The starting design is an 88-residue helical minibinder that finds no well-defined seat on its target, the rpabc1 subunit of DNA-directed RNA polymerases I, II and III from Dictyostelium discoideum. All structures and binding changes described here are computed predictions, not measurements.

Target sequence: MEDINRLLQIRKTVLQMLSDREYIITAYEQEYPRESFVSRENLTMYCVKKDDPTDSIYVFFPDTPKVGVTQIKKYVDIMKDRQANRAIIVVQQNITPFAKQALAEFSQEKKITLEQFNEAELLVNITHHQLVPKHILLTKEEKLELLTRYKMKESQLPRIQTNDPVARYYGLSRGHVVKIVRPSETAGRYITYRLCV

Starting binder sequence: HPRREAARLARRSRADARLLRRLLRGAARQNSPAVVMVKPLIKYALNQYDDGDGRDAVEAAEGILRYMERADSPRERERIDREARKAQ

Here is the predicted structure of the unmutated complex.
């Protein structure tokens, strides 16, 4: 039996995440009537990046608890038809190593990015937790300015791994730099930077 | 004595990291909504130990450990689930 309230909370977190990644989210999309729910697959989202209309993302909600290679291939075909370069698959259960391998192979072959989240991870937005400081993704220009200002090489930055939960939230790639803002009792703010690796 | 205090903090930090790793391995084998919901927070806390920011790591670990201790209570698990439903 589907718990519609649980799914709508997951959807709300996904909308926050897409907005924080700079995708266009309208106020209408944020208001999802409970009466409109038909199936998980009907929750499918498609969004375009605010400053780059060629950068688009799908979010898929498979109806099946176990997602296999056949379902992944189906989503890749949908992405190809609309020329989307990124997708998030919100799975009910963790995917198998076989399916993970398929994600990697399709990503390389089709030059797309396939992300997956277990839906339980999305019941709360981890970036809103008081223990997680604010992370701000730097633009390419801001990263260059940072490295130039401090006369640093990229390799001298502290690191954040691509599988870090905050890196996953922002969809970070190797080479991205995040600014981390922490409260400080004496200075008001304490700022650090990390390179995604 | 400053040296003894630093040693005490270092020992506590390593013990917290070991406990968090044990909880993360246990969570990987469990389907409990409360445990699965905190997996990203546990992994985030462990990463803070690896990056050398010991103060943030200790604070994150202590917060998550207290959350996990409450989530092992059936009464608290139901409260957490109820709050998640209300947030919609």
């Amino acid at each position: 039996m589907e718990d519609i309230n649980r799914l709508l909370q997951i959807r709300k977190t996904v909308l926050q995440m897409l907005s924080d990644r700079e995708y266009i989210i309208t106020a209408y999309e944020q208001e999802y009537p409970r009466e409109s729910f038909v199936s998980r697959e009907n929750l499918t989202m498609y969004c375009v990046k605010k400053d780059d209309p060629t950068d688009s993302i799908y979010v898929f909600f498979p109806d099946t608890p176990k997602v296999g290679v056949t379902q992944i291939k189906k989503y890749v075909d949908i992405m190809k038809d609309r020329q989307a370069n990124r997708a998030i698959i919100v799975v009910q259960q963790n995917i198998t190593p076989f399916a993970k391998q398929a994600l990697a192979e399709f990503s390389q072959e089709k030059k797309i990015t396939l992300e997956q989240f277990n839906e339980a991870e999305l019941l709360v937005n981890i970036t809103h937790h008081q223990l997680v400081p604010k992370h701000i993704l730097l633009t390419k220009e801001e990263k260059l300015e940072l490295l130039t200002r401090y006369k640093m090489k990229e390799s001298q930055l502290p690191r954040i791994q691509t599988n870090d939960p905050v890196a996953r939230y922002y969809g970070l790639s190797r080479g991205h730099v995040v600014k981390i803002v922490r409260p400080s009792e004496t200075a008001g703010r304490y700022i650090t930077y990390r390179l995604c690796v | 004595h400053p040296r003894r205090e630093a040693a005490r903090l270092a020992r506590r930090s390593r013990a917290d990291a070991r406990l968090l790793r044990r909880l993360l391995r246990g969570a990987a084998r469990q389907n409990s909504p409360a445990v699965v919901m905190v997996k990203p927070l546990i992994k985030y806390a462990l990463n803070q130990y690896d990056d050398g920011d010991g103060r943030d790591a200790v604070e994150a670990a202590e917060g998550i450990l207290r959350y996990m201790e409450r989530a092992d209570s059936p009464r608290e698990r139901e409260r957490i689930d109820r709050e998640a439903r209300k947030a919609q």

Each round mutates the template, meaning the best design so far, and is judged against it. Mutations always refer to the binder.

Round 1 pairs D51G in helix 2 with D56E in helix 3, and predicted binding stays just as poor. One carboxylate is removed and another extended, but the binder has no reliable placement before or after, so there are no contacts to interpret.

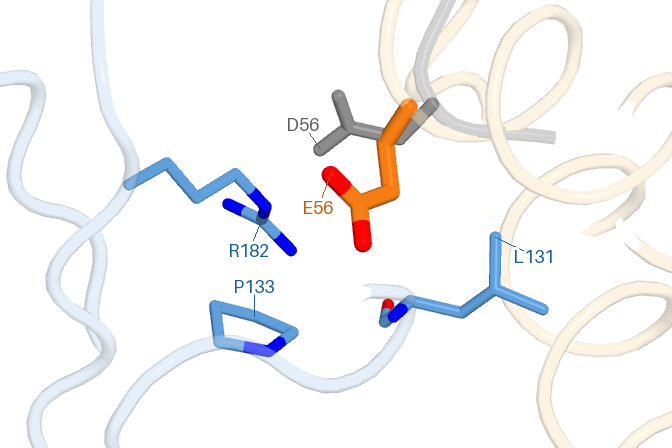
D56E is shown near target L131, P133 and R182, with the old side chain in gray, the new one in orange and target residues in blue. Each close-up shows one of several predicted models, with close polar atoms joined by dashes; the description keeps to bonds found in a majority of the models.

Round 2 tries K43L in helix 2 and A87N in helix 4, with no predicted change in binding. Trading a positive charge for a hydrophobic side chain, and a methyl group for an amide, leaves the binder's position unresolved.

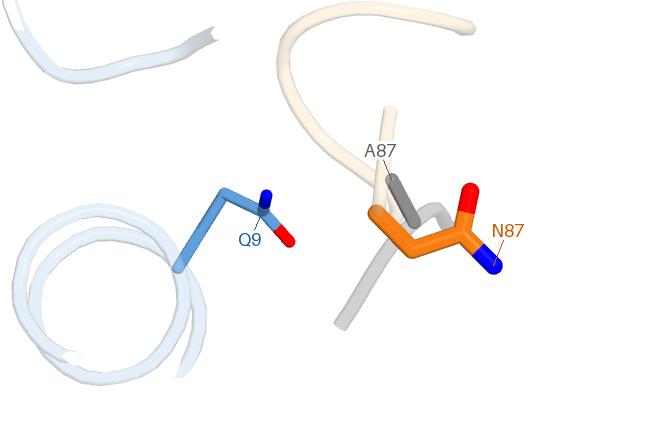
A87N is shown with target Q9.

In round 3, D51S and I64T are likewise predicted to make no difference. Both introduce small hydroxyl side chains, in helices 2 and 3 respectively, and no dependable interface emerges.

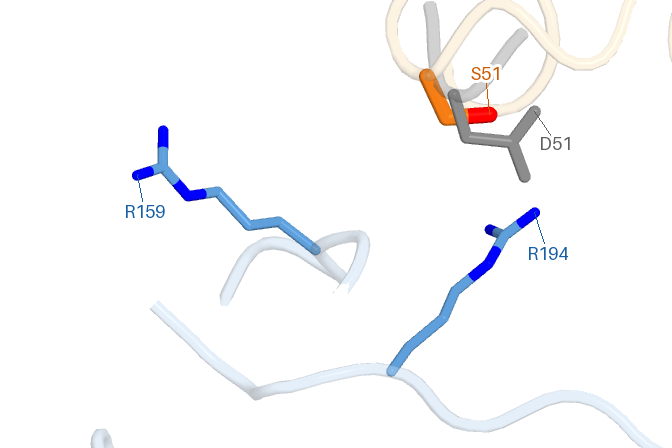
D51S is shown with target R159 and R194.

Round 4 combines L41N with D56I and leaves predicted binding equally weak. Helix 2 loses a hydrophobic side chain while helix 3 gains one, and the placement is still uncertain. The starting design remains the template.

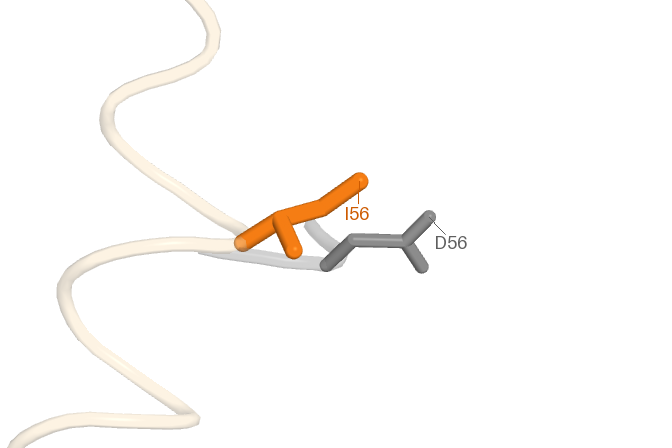
D56I is shown with the old binder laid onto the new pose and no target residue near enough to draw.

Round 5 brings P40L and K43G, both in helix 2, and the pair is predicted to boost binding. The binder now has a defined seat, where L40 rests against target I126 and G43 just grazes target P165. Proline lacks the backbone NH that a helix uses for hydrogen bonding, so leucine may both steady the helix and supply a hydrophobic partner for the isoleucine. Removing lysine may also ease the approach, but the two effects cannot be separated. Both mutations enter the template.

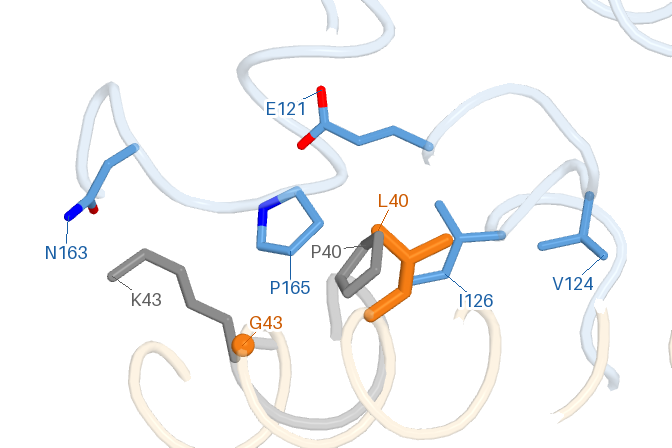
P40L and K43G are shown with target E121, V124, I126, N163 and P165.

Round 6 makes the single mutation D50E, which is predicted to diminish binding. In the template, D50 of helix 2 forms a salt bridge with target R194, whereas the glutamate variant has no reliable placement. The charge is the same, which suggests that the extra methylene spoils the geometry. Even a conservative substitution can have a cost, and D50 stays.

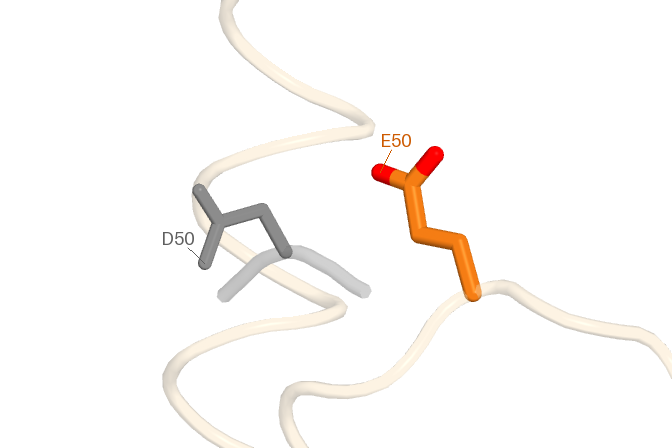
D50E is shown with the old binder superimposed on the new pose, without any target residue in drawing range.

Round 7 tests N47S with Q48Y in helix 2, and predicted binding is about unchanged. N47 lies against target Q161 and D164, while S47 hydrogen bonds to D164 and, through its backbone, to target R194. Q48 hydrogen bonds to target D164 and R194, while Y48 bonds to target H135 and lays its ring against I160, I180 and R194.

Elsewhere, binder D51 gains a salt bridge to target R194, but binder N31 and Q88 lose touch with target A120 and H128. The gains and losses may simply cancel, and the template is kept.

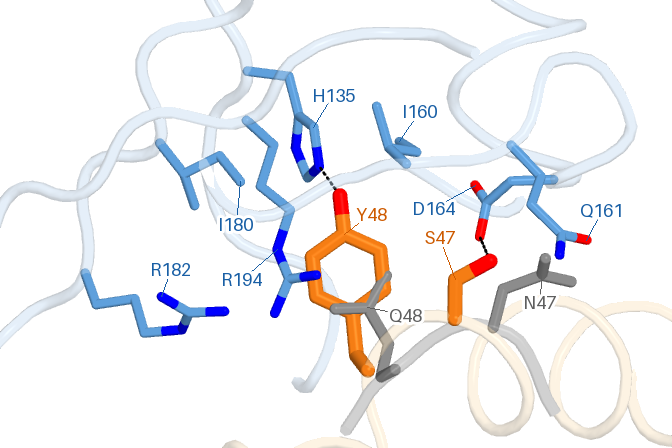
Q48Y and N47S are shown with target H135, I160, Q161, D164, I180, R182 and R194.

In round 8, L41Y and Q88Y are predicted to diminish binding sharply. L41 in helix 2 sits against target H129. Q88, at the binder's C-terminus, hydrogen bonds to the backbone of target L123 and touches V124, N125 and H128. With both tyrosines present, the binder loses its defined seat. Crowding by a larger ring is plausible, although either site could be responsible, and neither mutation is kept.

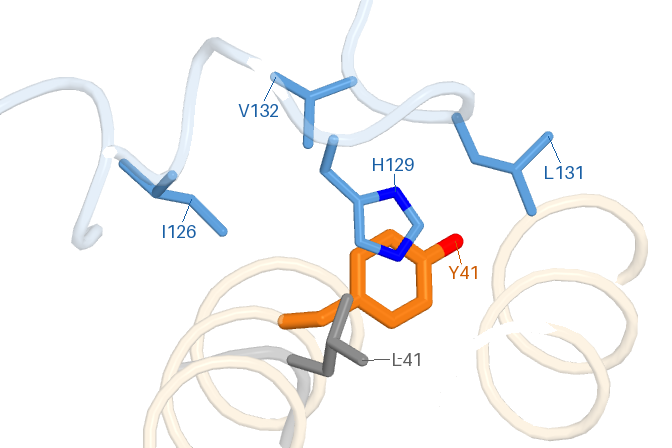
L41Y is shown with target I126, H129, L131 and V132.

Round 9 returns to Q48Y, now with D72L, and a large boost in binding is predicted. Y48 again gives up glutamine's hydrogen bonds to target D164 and R194 for one to H135, with its ring against I180 and R194. Tyrosine suits such a mixed surface, offering a polar tip to histidine and a flat face to isoleucine and arginine. Position 72 lies in a loop and makes no lasting target contact as either residue.

Along helix 2, binder M37, L41 and Y44 pick up contacts with target I126, L131 and P133 respectively, while the losses include a salt bridge from binder D53 to target R182. The contrast with round 7 could mean that N47S offsets a useful tyrosine, or that D72L helps indirectly. Both Q48Y and D72L are carried forward.

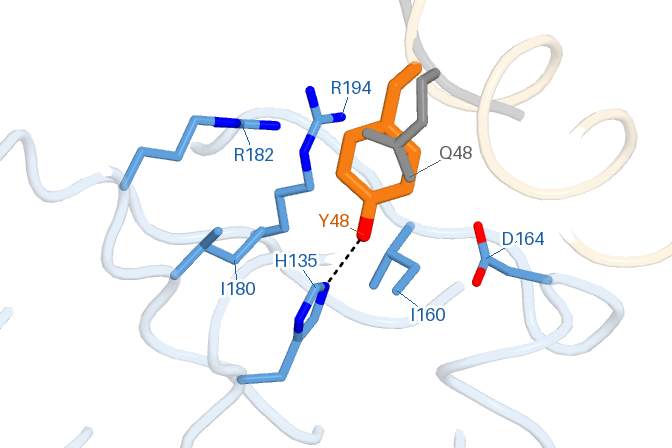
Q48Y is shown with target H135, I160, D164, I180, R182 and R194.

Round 10 places M37K and G43T in helix 2, greatly diminishing predicted binding. M37 nestles among target V124, I126 and H129, and G43 lies at the edge of target P165, but the variant has no dependable placement. Lysine would put a charge on a largely nonpolar patch, and threonine would add a branch close to the backbone. Either could be costly, and both are discarded.

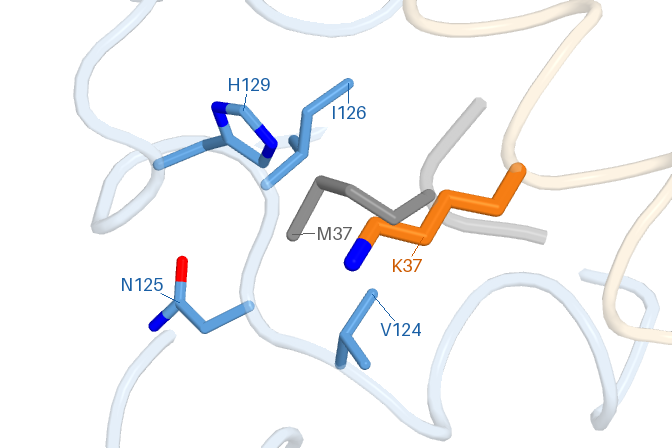
M37K is shown with target V124, N125, I126 and H129.

Round 11 introduces Y44I and Y67L, which are predicted to diminish binding severely. Y44 in helix 2 spreads across target V132, P133, H135 and V166. Isoleucine reaches V132, P165 and V166 but misses P133 and H135. In helix 3, Y67 leans on target H129, which leucine hardly reaches.

Some contacts form elsewhere, but binder N31, V36 and M37 lose theirs with target A120, E121 and I126. The aromatic rings seem to cover surface that smaller side chains cannot, and the template retains both.

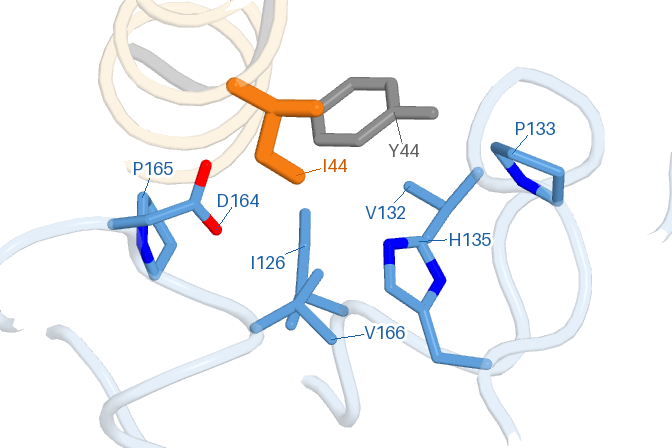
Y44I is shown with target I126, V132, P133, H135, D164, P165 and V166.

Round 12 takes Y44V alone, and this too is predicted to diminish binding. Valine touches only target P165, abandoning the patch that tyrosine covers. Elsewhere, binder D51 gains a salt bridge with target R159, while binder R55 comes near the like-charged target R182. This single mutation supports the inference that position 44 needs breadth and reach as well as hydrophobicity. Y44 stays.

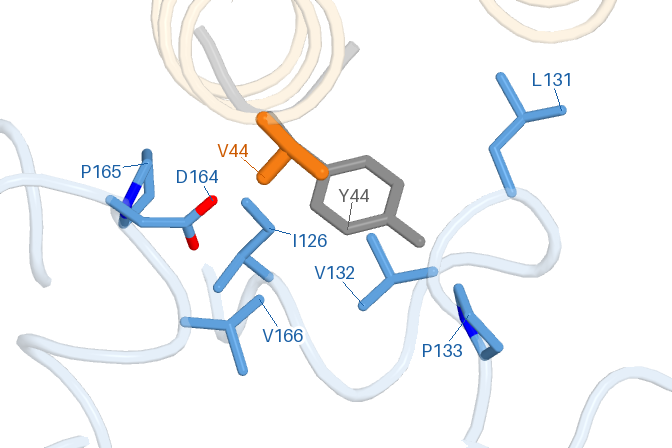
Y44V is shown with target I126, L131, V132, P133, D164, P165 and V166.

With V36L in round 13, predicted binding is strongly diminished. V36 in helix 2 fits against A120 and E121 on a target helix, whereas leucine meets A120 and L123. Binder N31 also loses target A120 and binder Y44 loses target P133, despite new polar contacts at binder N47 and N51. The longer side chain probably shifts the binder where the fit is close, and the template keeps its valine.

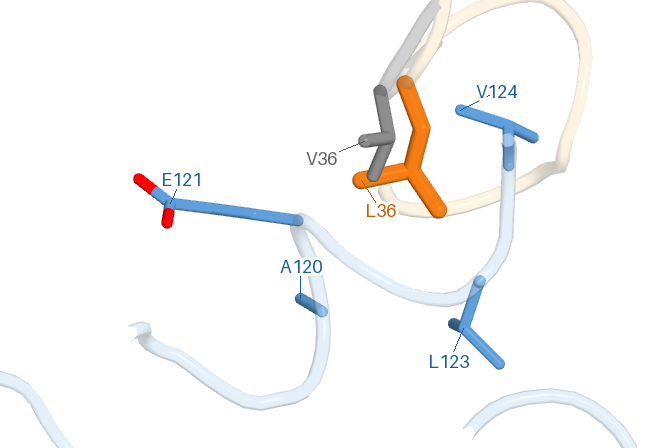
V36L is shown with target A120, E121, L123 and V124.

Round 14 puts G63W in helix 3 and is predicted to diminish binding. Glycine only brushes target L131, while tryptophan lies against both Q130 and L131. Binder A60 and I64 also gain contact with L131, but binder Y44 loses target P133. The contacts do not clearly explain the result, although the bulky ring may disturb the seating of helix 2. The mutation is dropped.

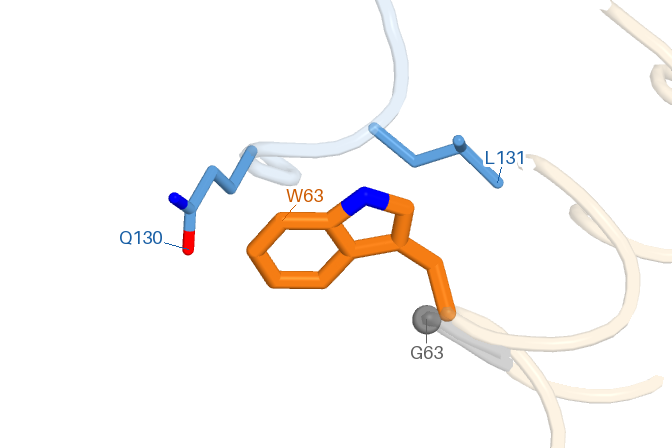
G63W is shown with target Q130 and L131.

Round 15 combines S32T with A60L, for a predicted boost in binding. Loop position 32 has no persistent target contact before or after. In helix 3, A60 scarcely reaches target L131, and leucine closes the gap. Hydrophobic contact between the two leucines is the likelier explanation, but an indirect contribution from T32 cannot be excluded. Both join the template.

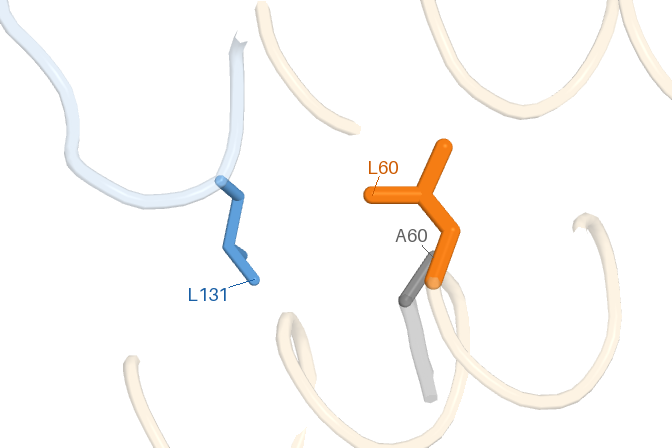
A60L is shown with target L131.

In round 16, G43E and D51S leave predicted binding roughly level. E43 makes fuller contact with target P165 than glycine does, but brings its negative charge near target E121. D51 touches target P158, hydrogen bonds to the backbone of R159 and forms a salt bridge with R194, whereas serine only skims those arginines. Added packing, including binder L41 against target I126 and binder Y44 against target D164, may balance these costs. The template is unchanged.

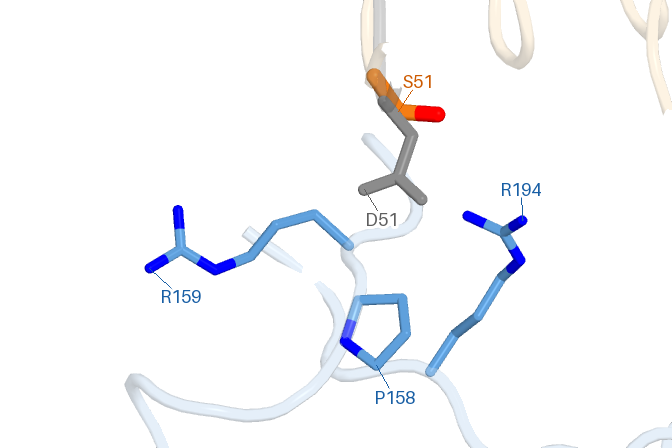
D51S is shown with target P158, R159 and R194.

Round 17 tries D51N alone, and it is predicted to boost binding. Asparagine gives up the salt bridge to target R194 and the contact with P158. It still hydrogen bonds to the backbone of target R159, and now also rests against that residue, bonds to it through its own backbone and hydrogen bonds to target Q161. An amide both donates and accepts hydrogen bonds, which may suit this target strand better than a carboxylate that only accepts them. N51 is kept.

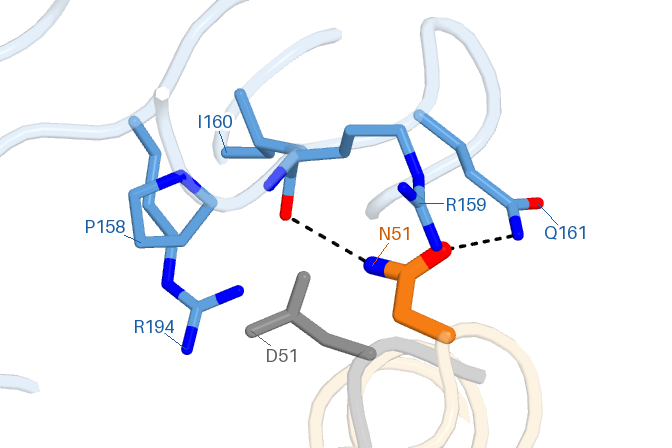
D51N is shown with target P158, R159, I160, Q161 and R194.

The best design overall is that of round 17, carrying S32T, P40L, K43G, Q48Y, D51N, A60L and D72L. It has a confidently modelled interface and is predicted to bind far better than the starting design.

Final binder sequence: HPRREAARLARRSRADARLLRRLLRGAARQNTPAVVMVKLLIGYALNYYDNGDGRDAVELAEGILRYMERALSPRERERIDREARKAQ

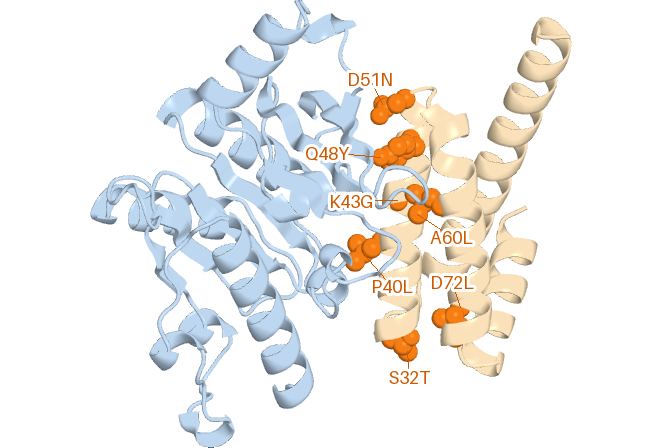
The whole final complex is shown with the target in pale blue, the binder in pale orange and the side chains that differ from the start as orange spheres.

For this target, the predictions favor a binder that presents one main helix, hydrophobic at one end and polar at the other. At the hydrophobic end, a compact V36 meets target A120 and E121, while M37, L40 and L41 gather around target I126. In the middle, the broad ring of Y44 covers target V132, P133, H135, P165 and V166. Helix 3 supports from the side, with L60 on target L131 and Y67 on target H129.

At the polar end, the favored design sets N47 against target Q161, N163 and D164, and a neutral amide, N51, against target R159 and Q161. Y48 now hydrogen bonds to target R182 and lies against target R194, which forms a salt bridge with binder D53. The evidence is most direct for V36, Y44, D50 and N51, each tested by a single mutation, while L40, G43, Y48 and L60 are supported only in combinations.

The predictions argue against lengthening the side chains at 36 or 50, shrinking the aromatic at 44, or placing tryptophan at 63. Less directly, paired mutations also warn against a positive charge at 37, proline at 40 and a bulky ring at 41.